Side-chain changes in a minibinder against a Fido domain

The target is a Fido domain-containing protein, and the sequence used here may be just one domain of it. The binding site is mostly helical, with nonpolar side chains bordered by acidic and polar ones and by a few loop residues.

Target sequence: MSLISSTFVIAVHDEILLQTGVGRTGCHIEKLESVLSRIDQQMYYSNVSDIFEIAAWFGIAISKGHAFVDGNKRTGLAVMLTYLEIQGVTIQEQTGLDDLMVDIVESQEEHELLAKIVAEFLYELSII

Starting binder, 64 residues: NPRREMMLIIFNVLEAPYERVIAGLQEELAAETSSANREELKEMIRPFKGALEKNQEGKRLFLQ

The predicted pose of the binder on its target:
Amino acid sequence: MSLISSTFVIAVHDEILLQTGVGRTGCHIEKLESVLSRIDQQMYYSNVSDIFEIAAWFGIAISKGHAFVDGNKRTGLAVMLTYLEIQGVTIQEQTGLDDLMVDIVESQEEHELLAKIVAEFLYELSII
Amino acid sequence: NPRREMMLIIFNVLEAPYERVIAGLQEELAAETSSANREELKEMIRPFKGALEKNQEGKRLFLQ
């Protein structure tokens, strides 16, 4: 079950660009829906139930999925944190989140392995 | 501080999207007559309301 809709993701993206004034608007809606469908496939068919791993999938898939002209990384971060928040987890420690998103975007790792690595990082942040 | 600036952007960015999702689900709830569907909509609204409250508290504390 996913509470994160394409409408919500677009709203987050558009607000980021509005408030920062940086980046061109534009969304490839079919690509965004494909990105979100891939996350649902991991949850439903690959039995990914760990909330940190699911959050990681949102961060990875949105930031690397190129559904937006600009703002994919920032949108991915925001949606990743949103998923954790609606699951009752607030990340209060700010250290390393920007670097994490850079590492995600630059990674050549297979996404299933990358999601587990990112999940461990998010879990460690959640308990400090 | 870039890290603090990023978290401030996140707090400011998420309020409006949370409000829009909640408002949309509340409109659906107002129009829904099925008892089971109404409960499903309430369960969808609850976590977003919780997230919005936490976001608003974070902004308040950050801006002190």

The binder meets the site with two helices. Helix 1 runs from target D99 at one end, past target A78 and V12, to target F8 at the other. Helix 2 lies against target L3, E85 and I86. Each effect reported here rests on how a structure prediction model rates the interface, so structures and outcomes are computed, not measured. Every variant is made from, and compared with, the best design so far, and mutations are always in the binder.

Variant 1. V13→N, in helix 1, gives a poorer predicted binder. The valine rests against target V12, E15 and I16, whereas the asparagine variant cannot be placed on the target with confidence. A polar amide probably suits these largely nonpolar surroundings badly, since it must shed water to fit there.

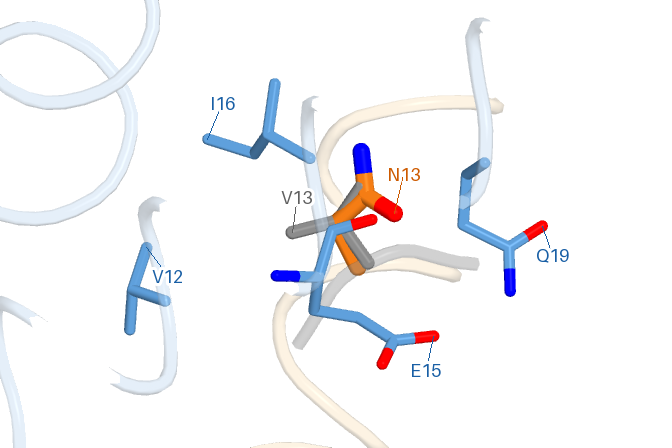
V13→N, with the old side chain in gray, the new one in orange, and target V12, E15, I16 and Q19 in blue. The close-ups each come from a single predicted structure, whose polar contacts are dashed; a bond that most other predictions lack is treated as absent in the text.

Variant 2. With P47→F, in helix 2, predicted affinity falls. The proline touches target L3 and I86, and no reliable binding pose emerges with phenylalanine. Both partners are hydrophobic, so the trouble is more likely the size or shape of the ring than its nonpolar character.

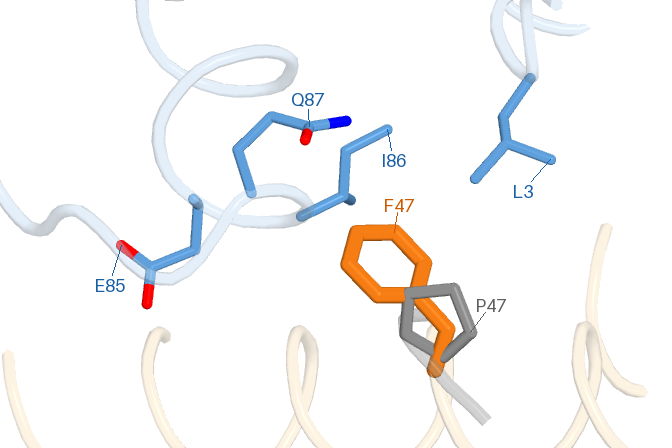
P47→F, overlaid on the earlier design's pose, with target L3, E85, I86 and Q87.

Variant 3. A51→R, in helix 2, decreases predicted affinity. The alanine lies against target E85, and with arginine the binder's placement becomes uncertain. Opposite charges can pair only if there is room, and a position this close to the target may not accommodate so long a side chain.

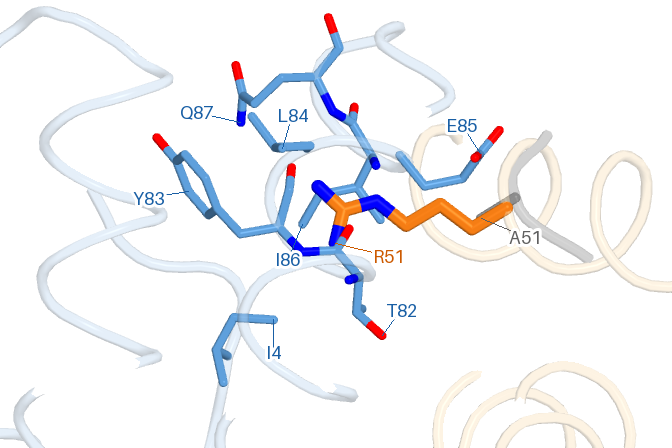
A51→R, overlaid on the earlier design's pose, near target T82, E85 and I86.

Variant 4. M44→Q, in helix 2, leaves predicted affinity about the same. Methionine only grazes target L3, while glutamine settles against it. The closer contact brings no clear benefit, which suggests a peripheral position, and the methionine stays.

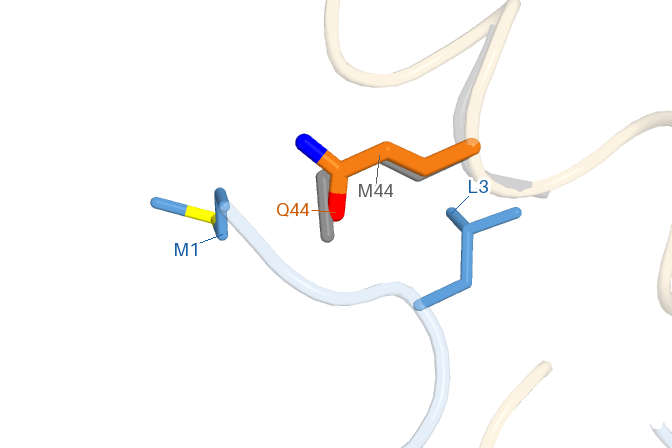
M44→Q beside target M1 and L3.

Variant 5. A16→L, in helix 1, makes a poorer predicted binder. The alanine has only a glancing contact with target E15, and the leucine variant has no dependable pose. A larger nonpolar group may crowd this polar edge of the site, though the contacts do not establish that.

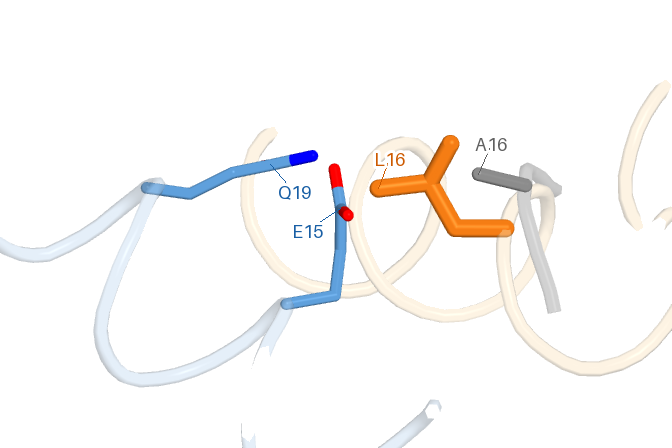
A16→L, overlaid on the earlier design's pose, with target E15 and Q19.

Variant 6. With Y18→V, in helix 1, predicted affinity decreases. The tyrosine lies against target F8 and T82 and hydrogen-bonds to the threonine. Valine is much shorter and has no hydroxyl, so it probably cannot do either job, and the modelled complex becomes uncertain.

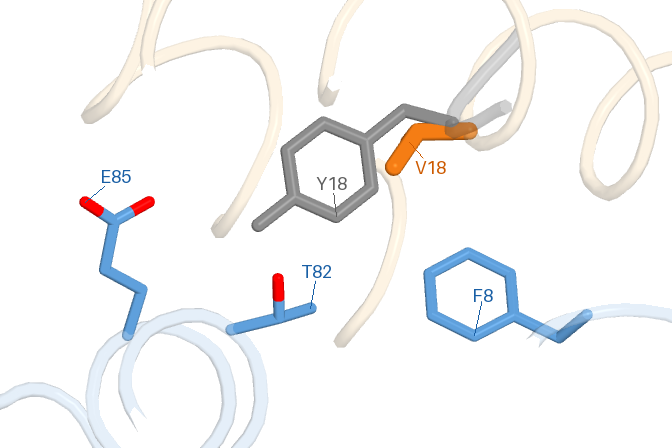
Y18→V with target F8, T82 and E85.

Variant 7. With P47→I, in helix 2, predicted affinity rises sharply. Isoleucine touches the same target residues as proline, L3 and I86, but contacts shift elsewhere. Binder F11 and L14 reach target L81, and binder Y18 moves its hydrogen bond from target T82 to E85. Binder M7 leaves target Q94, and binder N12 loses a backbone hydrogen bond with target Q19. Replacing proline may let the helix seat better, but phenylalanine removes the proline too, so isoleucine's smaller aliphatic shape probably matters as well. P47→I is carried forward.

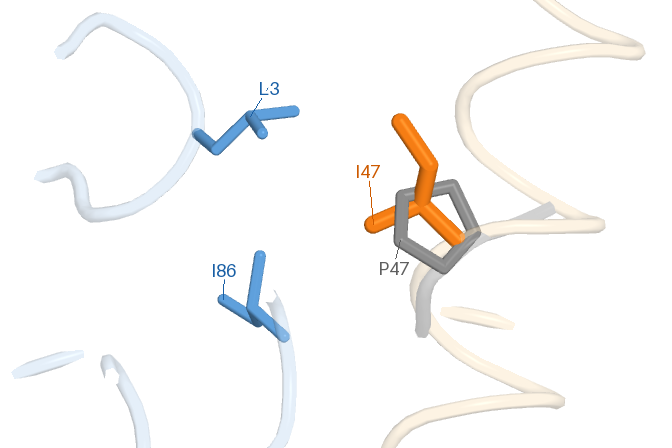
P47→I with target L3 and I86.

Variant 8. E57→Y + F62→H, both in helix 2, gives a far poorer predicted binder. Binder E57 touches and hydrogen-bonds to target T90, while binder F62 lies against target E93 and Q94. With both replaced, no trustworthy pose remains. The loss of the carboxylate, the more polar ring at position 62, or both could be responsible.

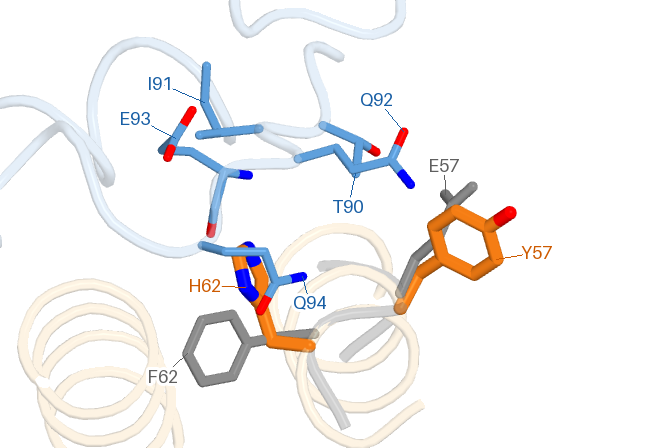
E57→Y + F62→H, overlaid on the earlier design's pose, along target T90 to Q94.

Variant 9. R3→K, near the start of helix 1, increases predicted affinity. Arginine both packs against target D99 and forms a salt bridge with it, and lysine keeps only the salt bridge. Binder P17 also loses touch with target E15. The charge pair survives, but the contacts do not explain the gain. R3→K joins P47→I in the best design so far.

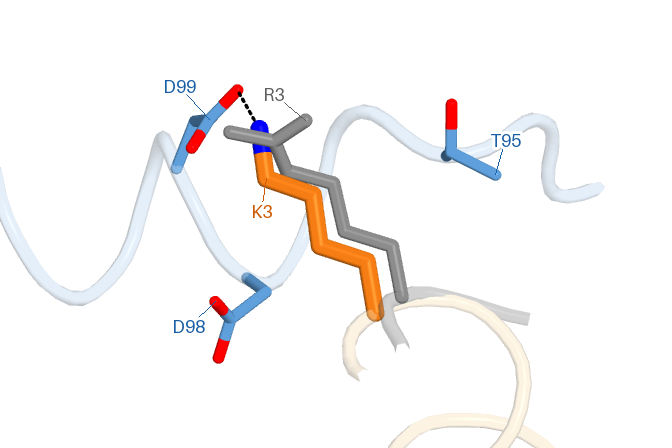
R3→K with target T95, D98 and D99.

Variant 10. With M7→L + Y18→F, both in helix 1, predicted affinity falls steeply. Leucine keeps the methionine's contact with target L97 and trades target E93 for Q94. Phenylalanine still meets target F8 and T82 but cannot make the tyrosine's hydrogen bond to target E85. Contacts with target T20 and T90 also go, although binder R20 gains a salt bridge to target E15. The missing hydroxyl is a plausible cause, but neither mutation is tested alone.

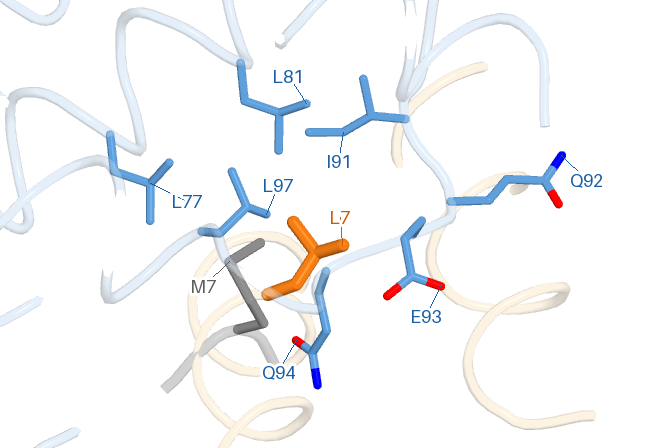
M7→L among target L77, L81, E93, Q94 and L97.

Variant 11. P17→A + A51→I, one in each helix, makes a much poorer predicted binder. Proline touches target F8, A11 and V12, and alanine reaches only V12. At binder position 51, isoleucine keeps the contacts with target E85 and I86 while adding bulk. Binder I10 also parts from target A78. Thinner packing on one helix or crowding on the other could account for the result.

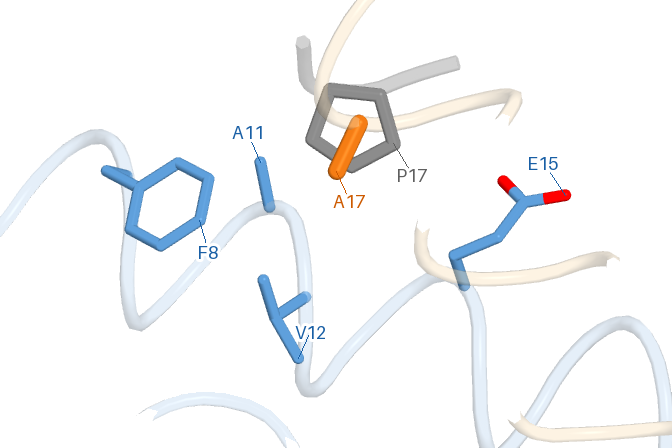
P17→A with target F8, A11, V12 and E15.

Variant 12. N55→T, in helix 2, greatly decreases predicted affinity. Asparagine rests against target E85, and threonine hydrogen-bonds to it instead. Among other shifts, binder L14 loses target L81 and binder M6 loses target R74. Threonine branches close to the backbone and is not a good helix former, so the new bond may come at the cost of the wider fit.

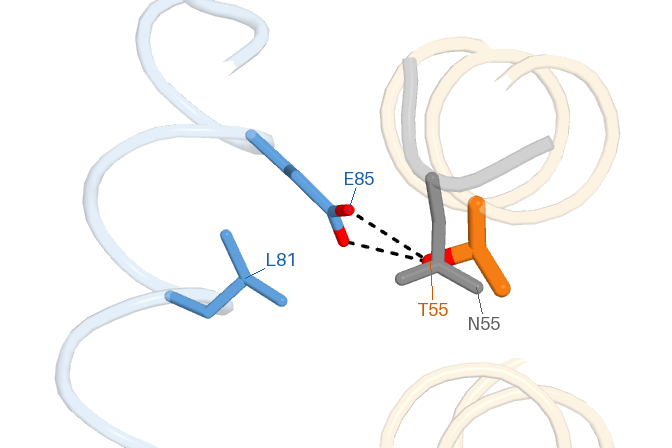
N55→T beside target L81 and E85.

Variant 13. With F62→H on its own, predicted affinity falls sharply. Phenylalanine touches target E93, whereas histidine holds no stable contact, and binder F11 and L14 both come away from target L81. The end of helix 2 seems to need a more hydrophobic side chain. This mutation could be enough to explain variant 8, although that leaves the effect of E57→Y unknown.

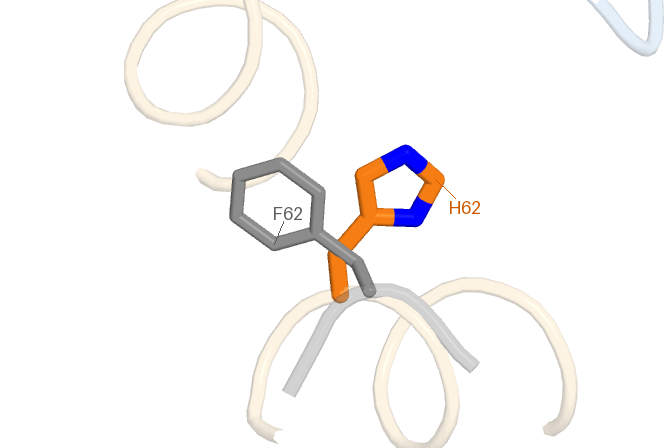
F62→H, with the old binder overlaid on the new pose and no target residue near enough to draw.

Variant 14. M7→F + L61→K, in helices 1 and 2 respectively, gives a far poorer predicted binder. Phenylalanine keeps target L97 but loses target E93. Binder L61 only brushes target T90 and I127, and the lysine lies against target Q92 instead. Binder K54 and E57 lose their packing against target V89 and T90, so a looser hold on that loop may contribute, whichever mutation causes it.

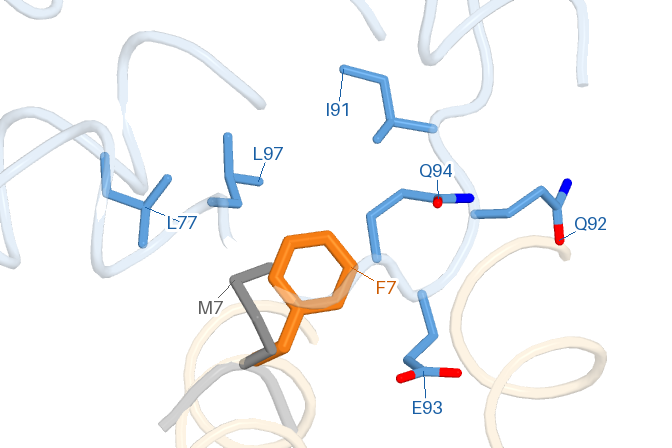
M7→F near target L77, Q92, E93, Q94 and L97.

Variant 15. With A51→N, predicted affinity decreases by a wide margin. The alanine now sits against both target E85 and I86, and the asparagine variant finds no convincing pose. Taken with arginine and, less directly, isoleucine at this position, the result suggests a tight space that suits a methyl group.

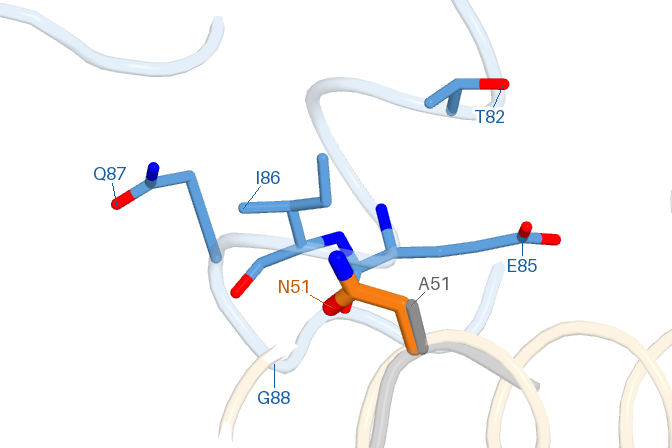
A51→N, overlaid on the earlier design's pose, near target T82, E85, I86 and G88.

Variant 16. F48→W + F62→L, both in helix 2, makes a better predicted binder. Binder F48 touches target L3 and I86, while the larger tryptophan spans target F8, T82 and I86. At position 62, leucine meets target Q94 in place of E93 and, unlike histidine, keeps the position nonpolar. Binder K3 gains packing against target T95 and D99, though binder I47 leaves target L3. The indole may cover the hydrophobic patch more fully, but the credit belongs to the pair, and both mutations are carried forward.

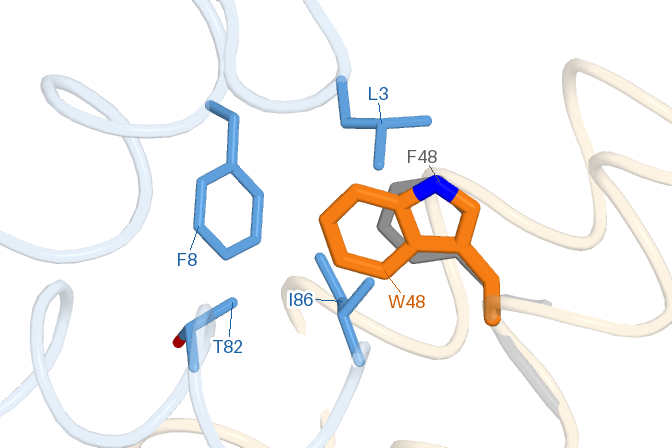
F48→W with target L3, F8, T82 and I86.

Variant 17. With V13→R, in helix 1, predicted affinity falls a long way. The valine is tucked against target E15, I16 and Q19, and the arginine variant cannot be positioned reliably, despite the nearby glutamate. As with asparagine, the likely lesson is that this spot prefers a compact nonpolar side chain.

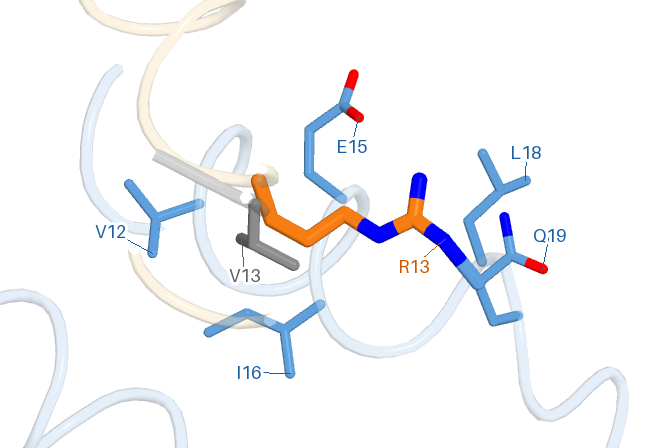
V13→R with target V12, E15, I16 and Q19.

Variant 18. I10→G + N12→D, both in helix 1, gives a much poorer predicted binder. Isoleucine fits against target L77 and A78, while glycine merely skims target Q94. Position 12 goes from a faint contact with target Q19 to a backbone hydrogen bond. Glycine removes hydrophobic packing and tends to loosen helices, making it the likelier cause, but aspartate also adds negative charge near an acidic surface.

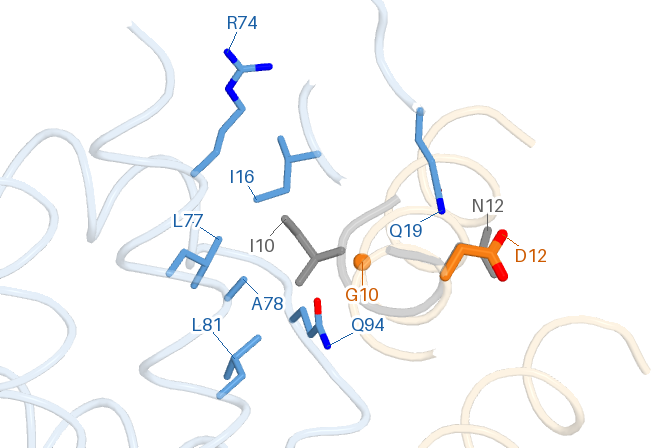
I10→G + N12→D with target Q19, L77, A78 and Q94.

Variant 19. M7→F on its own decreases predicted affinity. Methionine lies against target Q94 and L97, and phenylalanine against target E93 and L97. Nearby, binder K3, M6 and F11 lose packing with target D99, R74 and Q94, respectively. The rigid ring may displace neighbors that a flexible methionine accommodates, and it may have contributed in variant 14 too.

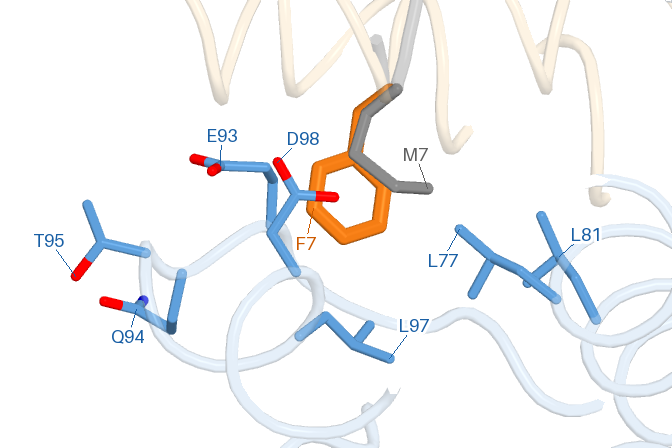
M7→F among target L77, L81, E93, Q94 and L97.

The best design overall is variant 16, which carries R3→K + P47→I + F48→W + F62→L. It is a far better predicted binder than the starting design, and its interface is modelled with confidence.

Final sequence: NPKREMMLIIFNVLEAPYERVIAGLQEELAAETSSANREELKEMIRIWKGALEKNQEGKRLLLQ

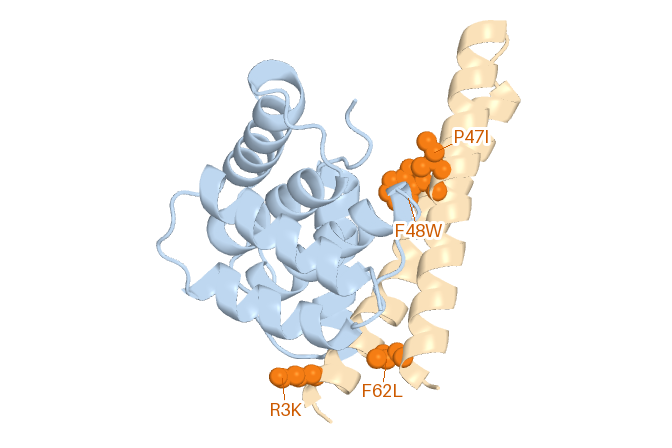
The whole final complex, with the target in pale blue, the binder in pale orange and the side chains that differ from the start as orange spheres.

Against this target, the predictions favor a closely fitted hydrophobic face spread over both binder helices. On helix 1, they favor a compact nonpolar valine at position 13, a flexible methionine at 7 beside target L97, and a tyrosine at 18, which packs against target F8 and hydrogen-bonds to target T82 and E85. Binder I10, F11 and L14 cover target L77, A78 and L81, and binder P17 covers target F8 and V12, though none of these four is tested alone.

On helix 2, the predictions favor isoleucine at 47 against target I86, a small alanine at 51 and asparagine at 55 beside target E85. Tryptophan at 48 and leucine at 62 are favored as a pair. At the edge of the interface, binder position 3 pairs with target D99, and lysine is preferred there to arginine.

The predictions disfavor polar or charged side chains at binder positions 13 and 51, leucine at 16, phenylalanine at 7 or 47, valine at 18, threonine at 55 and histidine at 62. On this surface, a new hydrogen bond or a possible charge pair appears to count for little if it disturbs the surrounding packing.